Biochemist: Which surface does this 66-residue minibinder cover on its target, a fumarylacetoacetase-like C-terminal domain-containing protein?

The target is: MLLPSKIICAGLNYKDHAKEMGLTIPDEPVLFMKSPTALIGDGDKIIYPSATKELHYEAELAIVILENGKLGYTCANDVTARDLQRKDGQWTRAKSFNTFCPVGPKVVTDIDPNNLDIKLLLNGEIKQHSNTRQMIFNPAFLVKFILEIMPLFPGDIILTGTPPGIGPMQRGDTVEVVIEGIGTLKNTVA

The starting binder is: GRITEDEARAEVDRAAGSDPEYARFLRFNAALFWIASMEVKGYVTRRDLLAFIRRMRRFWRALRAR

Modelled complex:
């Protein structure tokens, strides 16, 4: 498995999420990064850091840059220390603790990422449910935009934004990100 | 004007030259650029491609300097 050189993330990229929050639709993608050391896989544990009291989930479609110069797609969870995000005013710490980027369960090619059902379940209860058609900047646009800024390498990951319904997780919780045509990414919080 | 995928590949091959590491880097990112541009716009112009190639060369020079 390739170790990514970077994980690039889009903020506020779902129309329905922006509308529910009462926020202005941005003119261009809002980008931030998560440390690659945050990566974990399907079935791995999300570790609740002692530094935060507000550990949040964010279901996202992820783009995986493949060895052959093509795009793959998988589920991701943009795990966030929400209190630290507010405190810091920039998101490096809040987004980058070890285990804060679950991805999986598999990378799918030859799928249209622009119309996929996406949902998140916490302990079996639906907390997020939308469709990737709600993206303000679709996956291809994000790739093109990022290539204006930096090169991409095999294994690099792009998280494309989260739909409405972000919220907290507690130790002992089970969180599942489910995307049509891809599968279920499942993690427990410890 | 607009270029075909074969014309774009030819331009990329010429720019890649004889350094195999740079050639791999350029061809890889050019494939991504082509796919993304075709999905967003439905075409690529020669000017867009040449600007992209110049940008990748700048990135490569910076990577080598480190």
């Amino acid at each position: 498995m390739l170790l990514p050189s970077k994980i690039i993330c889009a903020g506020l990229n779902y129309k329905d999420h922006a509308k529910e929050m009462g926020l202005t639709i941005p003119d261009e993608p809002v980008l931030f990064m998560k440390s690659p050391t945050a990566l974990i896989g399907d079935g791995d544990k999300i570790i609740y850091p002692s530094a935060t009291k507000e550990l949040h989930y964010e279901a996202e479609l992820a783009i995986v840059i493949l060895e052959n110069g093509k795009l793959g797609y998988t589920c991701a969870n943009d795990v966030t220390a929400r209190d630290l995000q507010r405190k810091d005013g920039q998101w490096t710490r809040a987004k980058s603790f070890n285990t804060f980027c679950p991805v999986g369960p598999k990378v799918v090619t030859d799928i249209d990422p622009n119309n996929l059902d996406i949902k998140l379940l916490l302990n079996g209860e639906i907390k997020q449910h939308s469709n990737t058609r709600q993206m303000i900047f679709n996956p291809a646009f994000l790739v093109k935009f990022i290539l204006e800024i930096m090169p991409l390498f095999p294994g690099d990951i792009i998280l494309t934004g989260t739909p409405p319904g972000i919220g907290p997780m507690q130790r002992g919780d089970t969180v599942e990100v489910v995307i049509e045509g891809i599968g279920t990414l499942k993690n427990t919080v410890a | 004007g607009r270029i075909t995928e074969d014309e774009a590949r030819a331009e990329v091959d010429r720019a890649a030259g004889s350094d195999p590491e740079y050639a791999r880097f350029l061809r890889f990112n050019a494939a991504l650029f082509w796919i993304a541009s075709m999905e967003v716009k439905g075409y690529v112009t020669r000017r867009d491609l040449l600007a992209f190639i110049r940008r990748m060369r700048r990135f490569w020079r910076a990577l080598r300097a480190r």

Structural biologist: Binder helices 2 and 3 cover the target's strands and turn at I65 to L71, its helix at A140 to E148, and its loop at P151 to P154. Every structure and binding outcome here is computed, not measured.

Biochemist: The first round is A36->W, in helix 2, where alanine rests against target V143 and K144. What is the net effect on binding?

Structural biologist: A large predicted loss, so A36 stays. The binder no longer settles into a reliable position, probably because tryptophan cannot fit where the helices approach so closely.

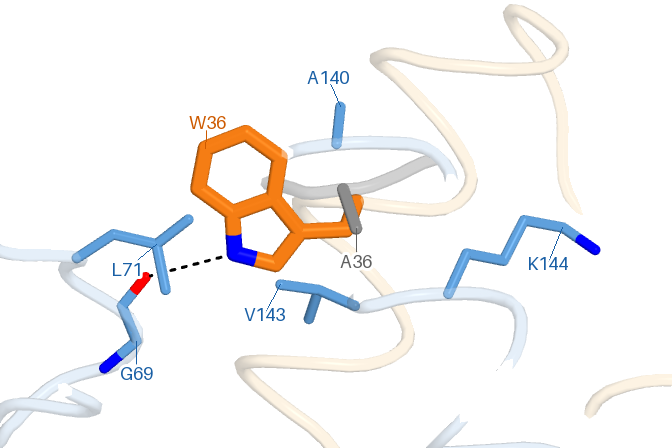
A36->W near target A140, V143 and K144, with the old side chain gray, the new one orange and target residues blue. Each close-up shows one of several predicted models, with close polar atoms joined by dashes; some don't hold up in repeat predictions, and the text doesn't count them.

Biochemist: Suppose F25->V and L32->V are introduced. F25 touches target P151 and F153, and L32 touches target I65, G69 and L152. What happens?

Structural biologist: Binding is expected to weaken, so neither is kept. V25 loses P151, while V32 gives up I65 and L152 and reaches target L147. Valines may cover this hydrophobic surface too thinly, though their effects cannot be separated.

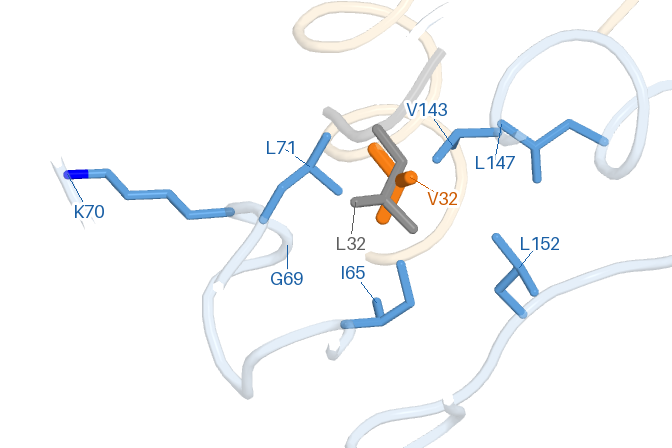
L32->V among target I65, G69, L147 and L152.

Biochemist: Binder F33 only grazes target L147. Is F33->R worth synthesizing for tighter binding?

Structural biologist: No, it is predicted to bind worse. Arginine contacts L147 and forms a salt bridge with target E148, but also approaches target K144, whose repulsion may outweigh that pairing.

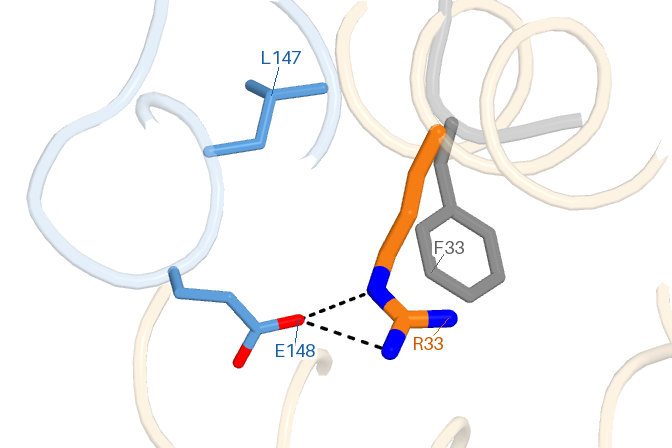
F33->R beside target L147 and E148.

Biochemist: Binder A31 and K41 brush target G69 and K144, respectively. Does A31->N with K41->D make a stronger or weaker candidate?

Structural biologist: Stronger, by prediction, and both enter the best design so far. N31 hydrogen-bonds to the G69 backbone, and D41 forms a salt bridge with K144, putting an opposite charge where there was a like one.

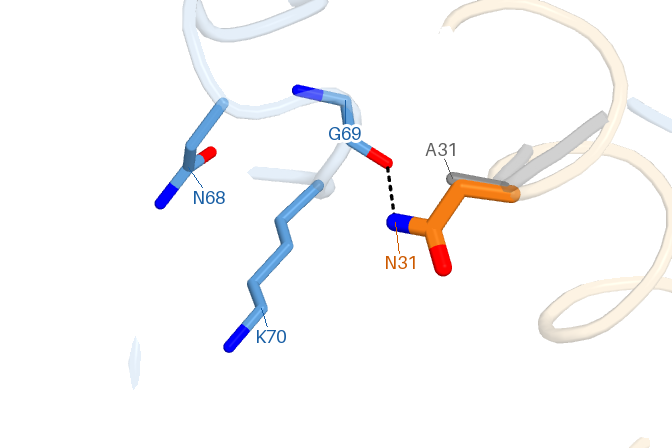
A31->N beside target N68, G69 and K70.

Biochemist: After N31->A, which removes the side chain bonded to target G69, how well does it bind?

Structural biologist: About as well, in the model, and N31 stays. Alanine simply rests on G69. The hydrogen bond looks dispensable, which points to D41 as the source of the previous gain.

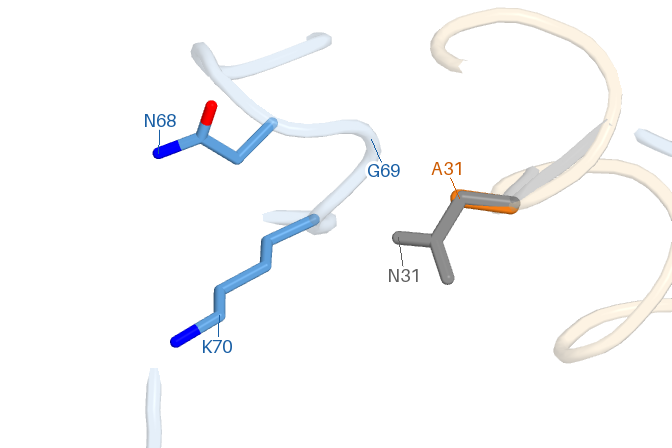
N31->A beside target N68, G69 and K70.

Biochemist: Binder N29 touches target P151 and bonds to the L152 backbone. R55, in helix 3, touches target E148 and bonds to the L147 backbone. With N29->I and R55->Y, is binding tighter or looser?

Structural biologist: Much looser, as computed, so both are dropped. I29 contacts target L147, P151 and L152, and Y55 bonds to the backbone of target I149. The original hydrogen bonds are gone, and extra hydrophobic contact apparently cannot replace them.

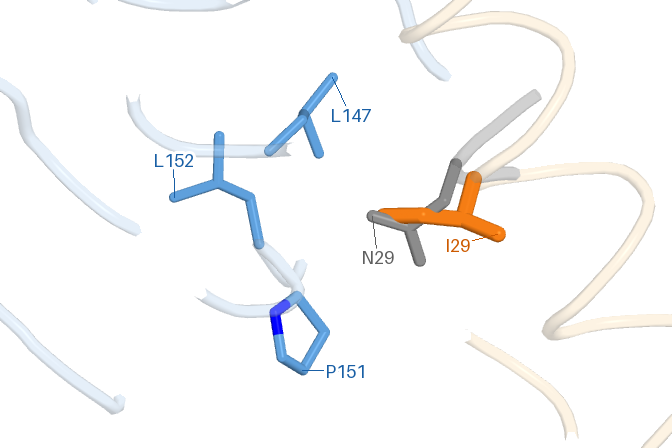
N29->I near target L147, P151 and L152.

Biochemist: Binder F28 spreads across target I65, E67, G69 and L152 to P154. What is the net effect of F28->V?

Structural biologist: A predicted gain, and it is carried forward. V28 touches only target G69 and P154, but binder L32 now reaches target L71, and binder F52 reaches target L147. Removing the ring may let the helices seat better.

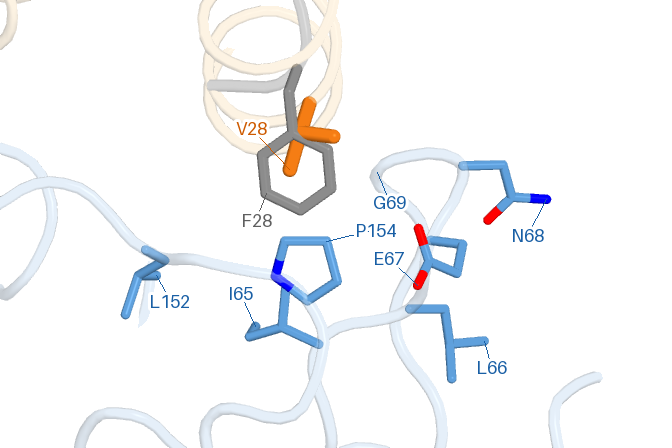
F28->V near target I65, E67, G69, L152 and P154.

Biochemist: Suppose F52->L replaces that helix 3 ring lying on target L147. What happens to binding?

Structural biologist: Little change is expected, and F52 stays. Leucine hardly reaches L147, but binder F33 picks up that contact, perhaps compensating.

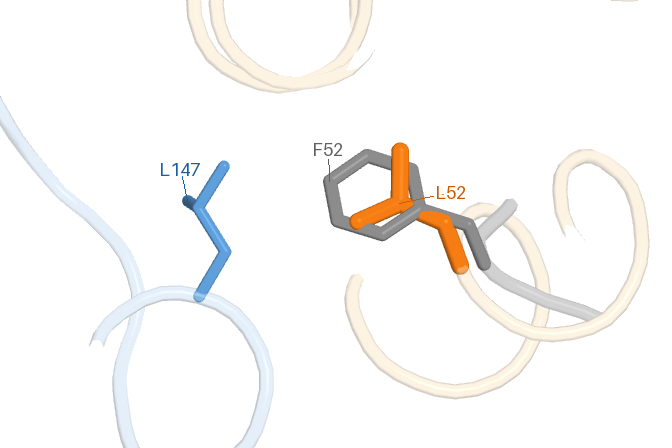
F52->L beside target L147.

Biochemist: Is F52->R, at the same contact with target L147, worth making?

Structural biologist: No, its predicted binding is weaker. Arginine touches L147, bonds to its backbone and pairs with target E148. However, binder V28 and N31 leave target G69, and binder E39 loses a hydrogen bond to target N114. Local gains may come at the expense of overall fit.

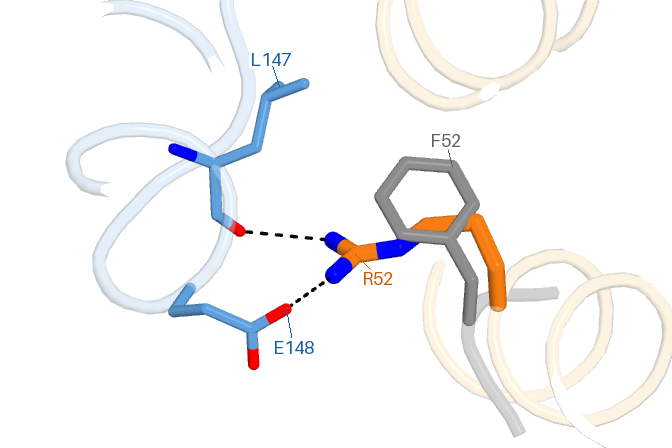
F52->R beside target L147 and E148.

Biochemist: R64, near the binder's C-terminus, has no lasting target contact. Is R64->K a stronger or weaker candidate?

Structural biologist: Neither; it is modelled as equivalent and is not adopted. Lysine keeps the charge and likewise stays off the target.

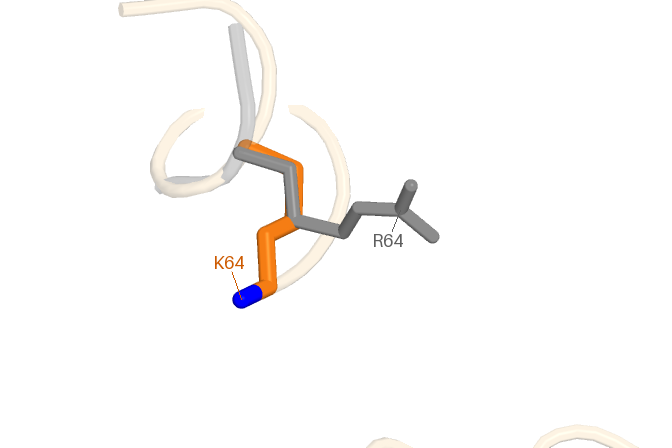
R64->K, with no target residue near enough to draw.

Biochemist: This round combines F25->W, L32->I, S37->Y and R55->I. On the target, F25 touches P151 and F153, L32 touches I65, G69, L71 and L152, S37 grazes K144, and R55 meets E148. How well does it bind afterward?

Structural biologist: Far less well, as modelled, and none is kept. No dependable bound arrangement emerges. Crowding by the larger rings is plausible, but no single mutation can be blamed.

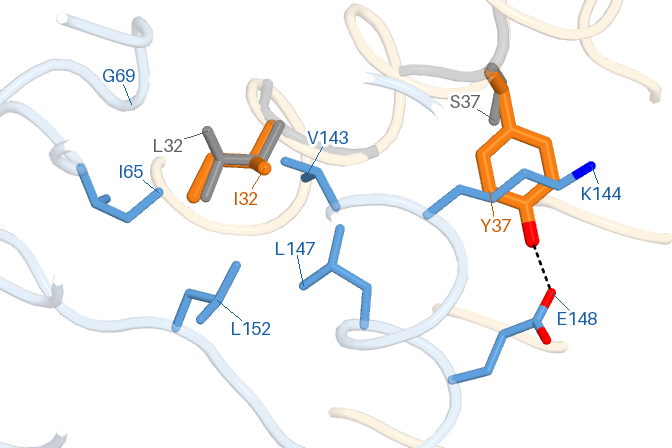
L32->I and S37->Y near target I65, G69, K144 and L152.

Biochemist: N29->S and R55->A shorten the side chains meeting target P151 and L152, and target E148, respectively. Tighter or looser than the best design so far?

Structural biologist: Looser, by prediction, so N29 and R55 remain. Neither replacement holds a steady contact, presumably because both are too short to reach.

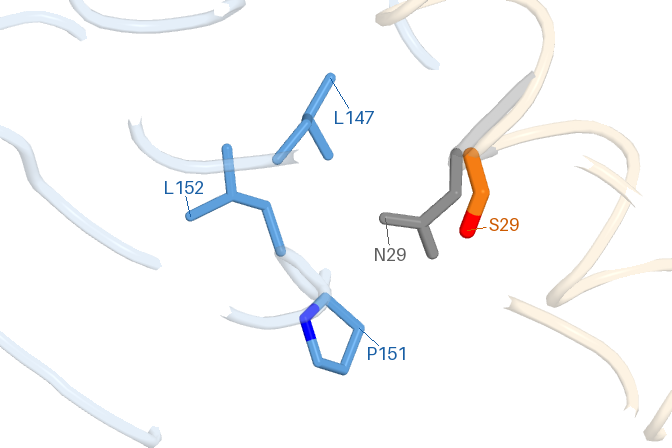
N29->S near target L147, P151 and L152.

Biochemist: What is the net effect of E11->I, I35->R, F52->L and R64->K? I35 skims target G69, K70 and L71, and F52 lies on target L147. E11, in helix 1, and R64 make no steady contact.

Structural biologist: A computed gain, and all four are carried forward. R35 hydrogen-bonds to the backbones of target N68 and G69, L52 eases off L147, and I11 and K64 stay clear. Binder L32, F33 and A36 gain contacts along the target helix. Arginine's long reach plausibly suits the turn's backbone carbonyls, and the mutations at 52 and 64 look neutral alone, but nothing isolates R35.

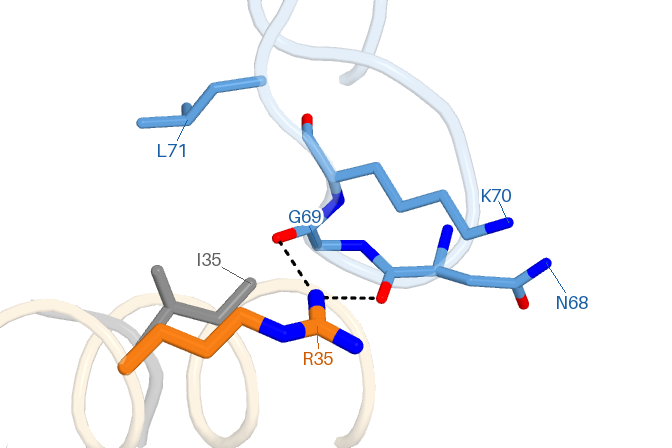
I35->R beside target N68, G69, K70 and L71.

Biochemist: Binder E39 bonds to target N114 and touches A140. Suppose E39->A is introduced?

Structural biologist: Predicted binding changes little, and E39 stays. Alanine loses the bond and scarcely meets A140. That bond may gain little over bonding to water.

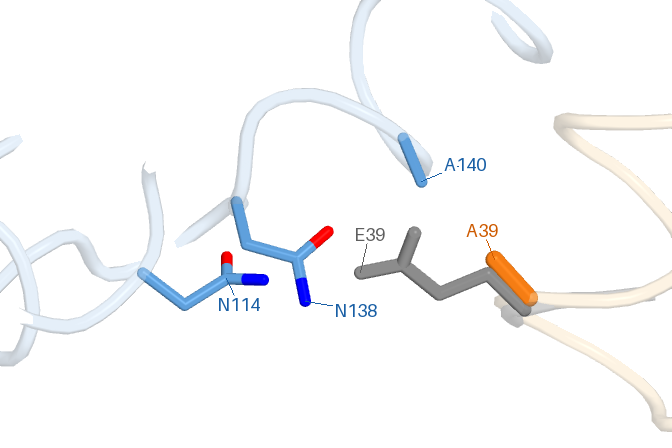
E39->A near target N114, N138 and A140.

Biochemist: Is a variant with A8->N, R24->E, D41->R and L52->F worth synthesizing? A8 is off the interface, R24 grazes target E67, D41 pairs with target K144, and L52 brushes target L147.

Structural biologist: No, it is predicted to bind far worse. N8 stays clear and F52 regains L147, but E24 now faces E67 and R41 faces K144. Like-charge repulsion and the lost salt bridge are likely causes, though their shares are unknown.

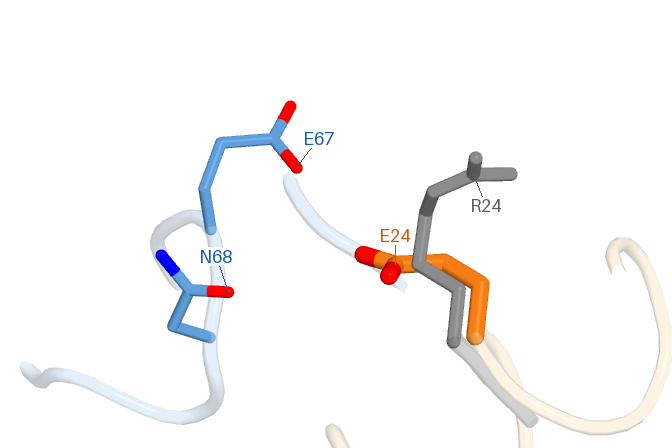
R24->E beside target E67 and N68.

Biochemist: Consider F25->Q, V28->S, A36->I and F59->Y. Both phenylalanines touch target P151 and F153, V28 touches target P154, and A36 meets target A140, V143 and K144. Stronger or weaker?

Structural biologist: Far weaker in the model, so none is adopted. Q25 and Y59 both lose P151, S28 bonds to the backbone of target N68, and I36 keeps alanine's partners. Added polarity may suit the hydrophobic loop poorly, and bulk at 36 may shift the helix.

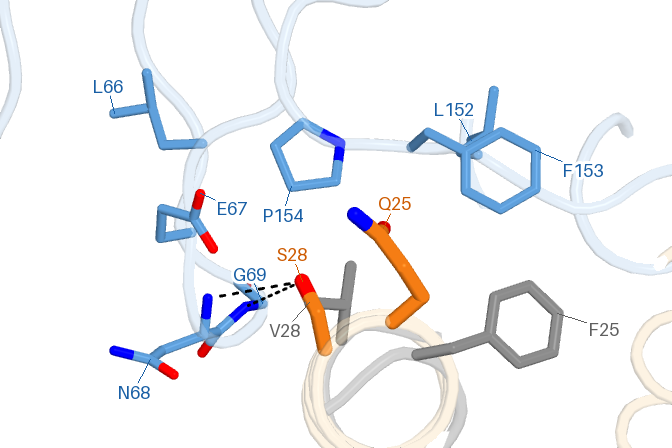
V28->S and F25->Q near target N68, F153 and P154.

Biochemist: Binder L32 nestles among target I65, G69, L71, V143 and L152, while R35 bonds to target N68 and G69. After L32->V and R35->Y, how well does it bind?

Structural biologist: It is expected to bind less well, so both are dropped. V32 touches only target G69 and L147, and Y35 loses the backbone bonds, just skimming target G69 and K70. Either loss could explain it.

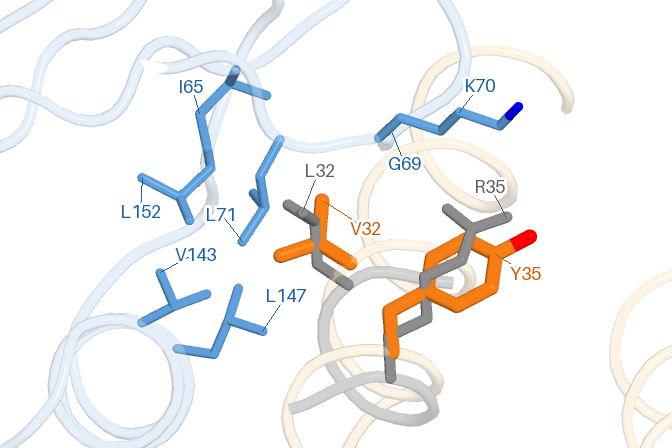
L32->V and R35->Y near target I65, G69, K70, L71 and L147.

Biochemist: Which design is best overall?

Structural biologist: The one carrying E11->I, F28->V, A31->N, I35->R, K41->D, F52->L and R64->K. It is predicted to bind far better than the start, with a confidently modelled interface.

Its sequence is: GRITEDEARAIVDRAAGSDPEYARFLRVNANLFWRASMEVDGYVTRRDLLALIRRMRRFWRALKAR

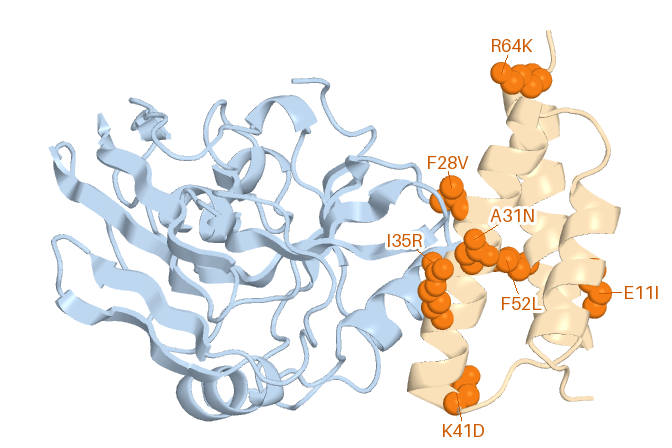
The final complex, with the target pale blue, the binder pale orange and side chains that differ from the start as orange spheres.

Biochemist: What does this target want from a binder?

Structural biologist: The predictions favor a closely fitting hydrophobic center: leucine at 32 among target I65, L71, V143 and L152, phenylalanines at 25 and 59 over target P151 and F153, a small alanine at 36, and valine rather than phenylalanine at 28.

Around it, they favor an acid at 41 facing target K144, and polar side chains that reach the target backbone: N29 to L152, R35 to N68 and G69, and R55 to L147. Support for 25, 29, 32, 35, 55 and 59 comes only from combined mutations. Positions 31 and 39 tolerate alanine.

They disfavor bulk at 36, shorter or more polar replacements for the leucine and phenylalanines, and like charges near target K144 and possibly E67. Arginine at 33 or 52 also fares worse despite pairing with target E148, so an added contact is worth judging by what it costs the rest of the interface.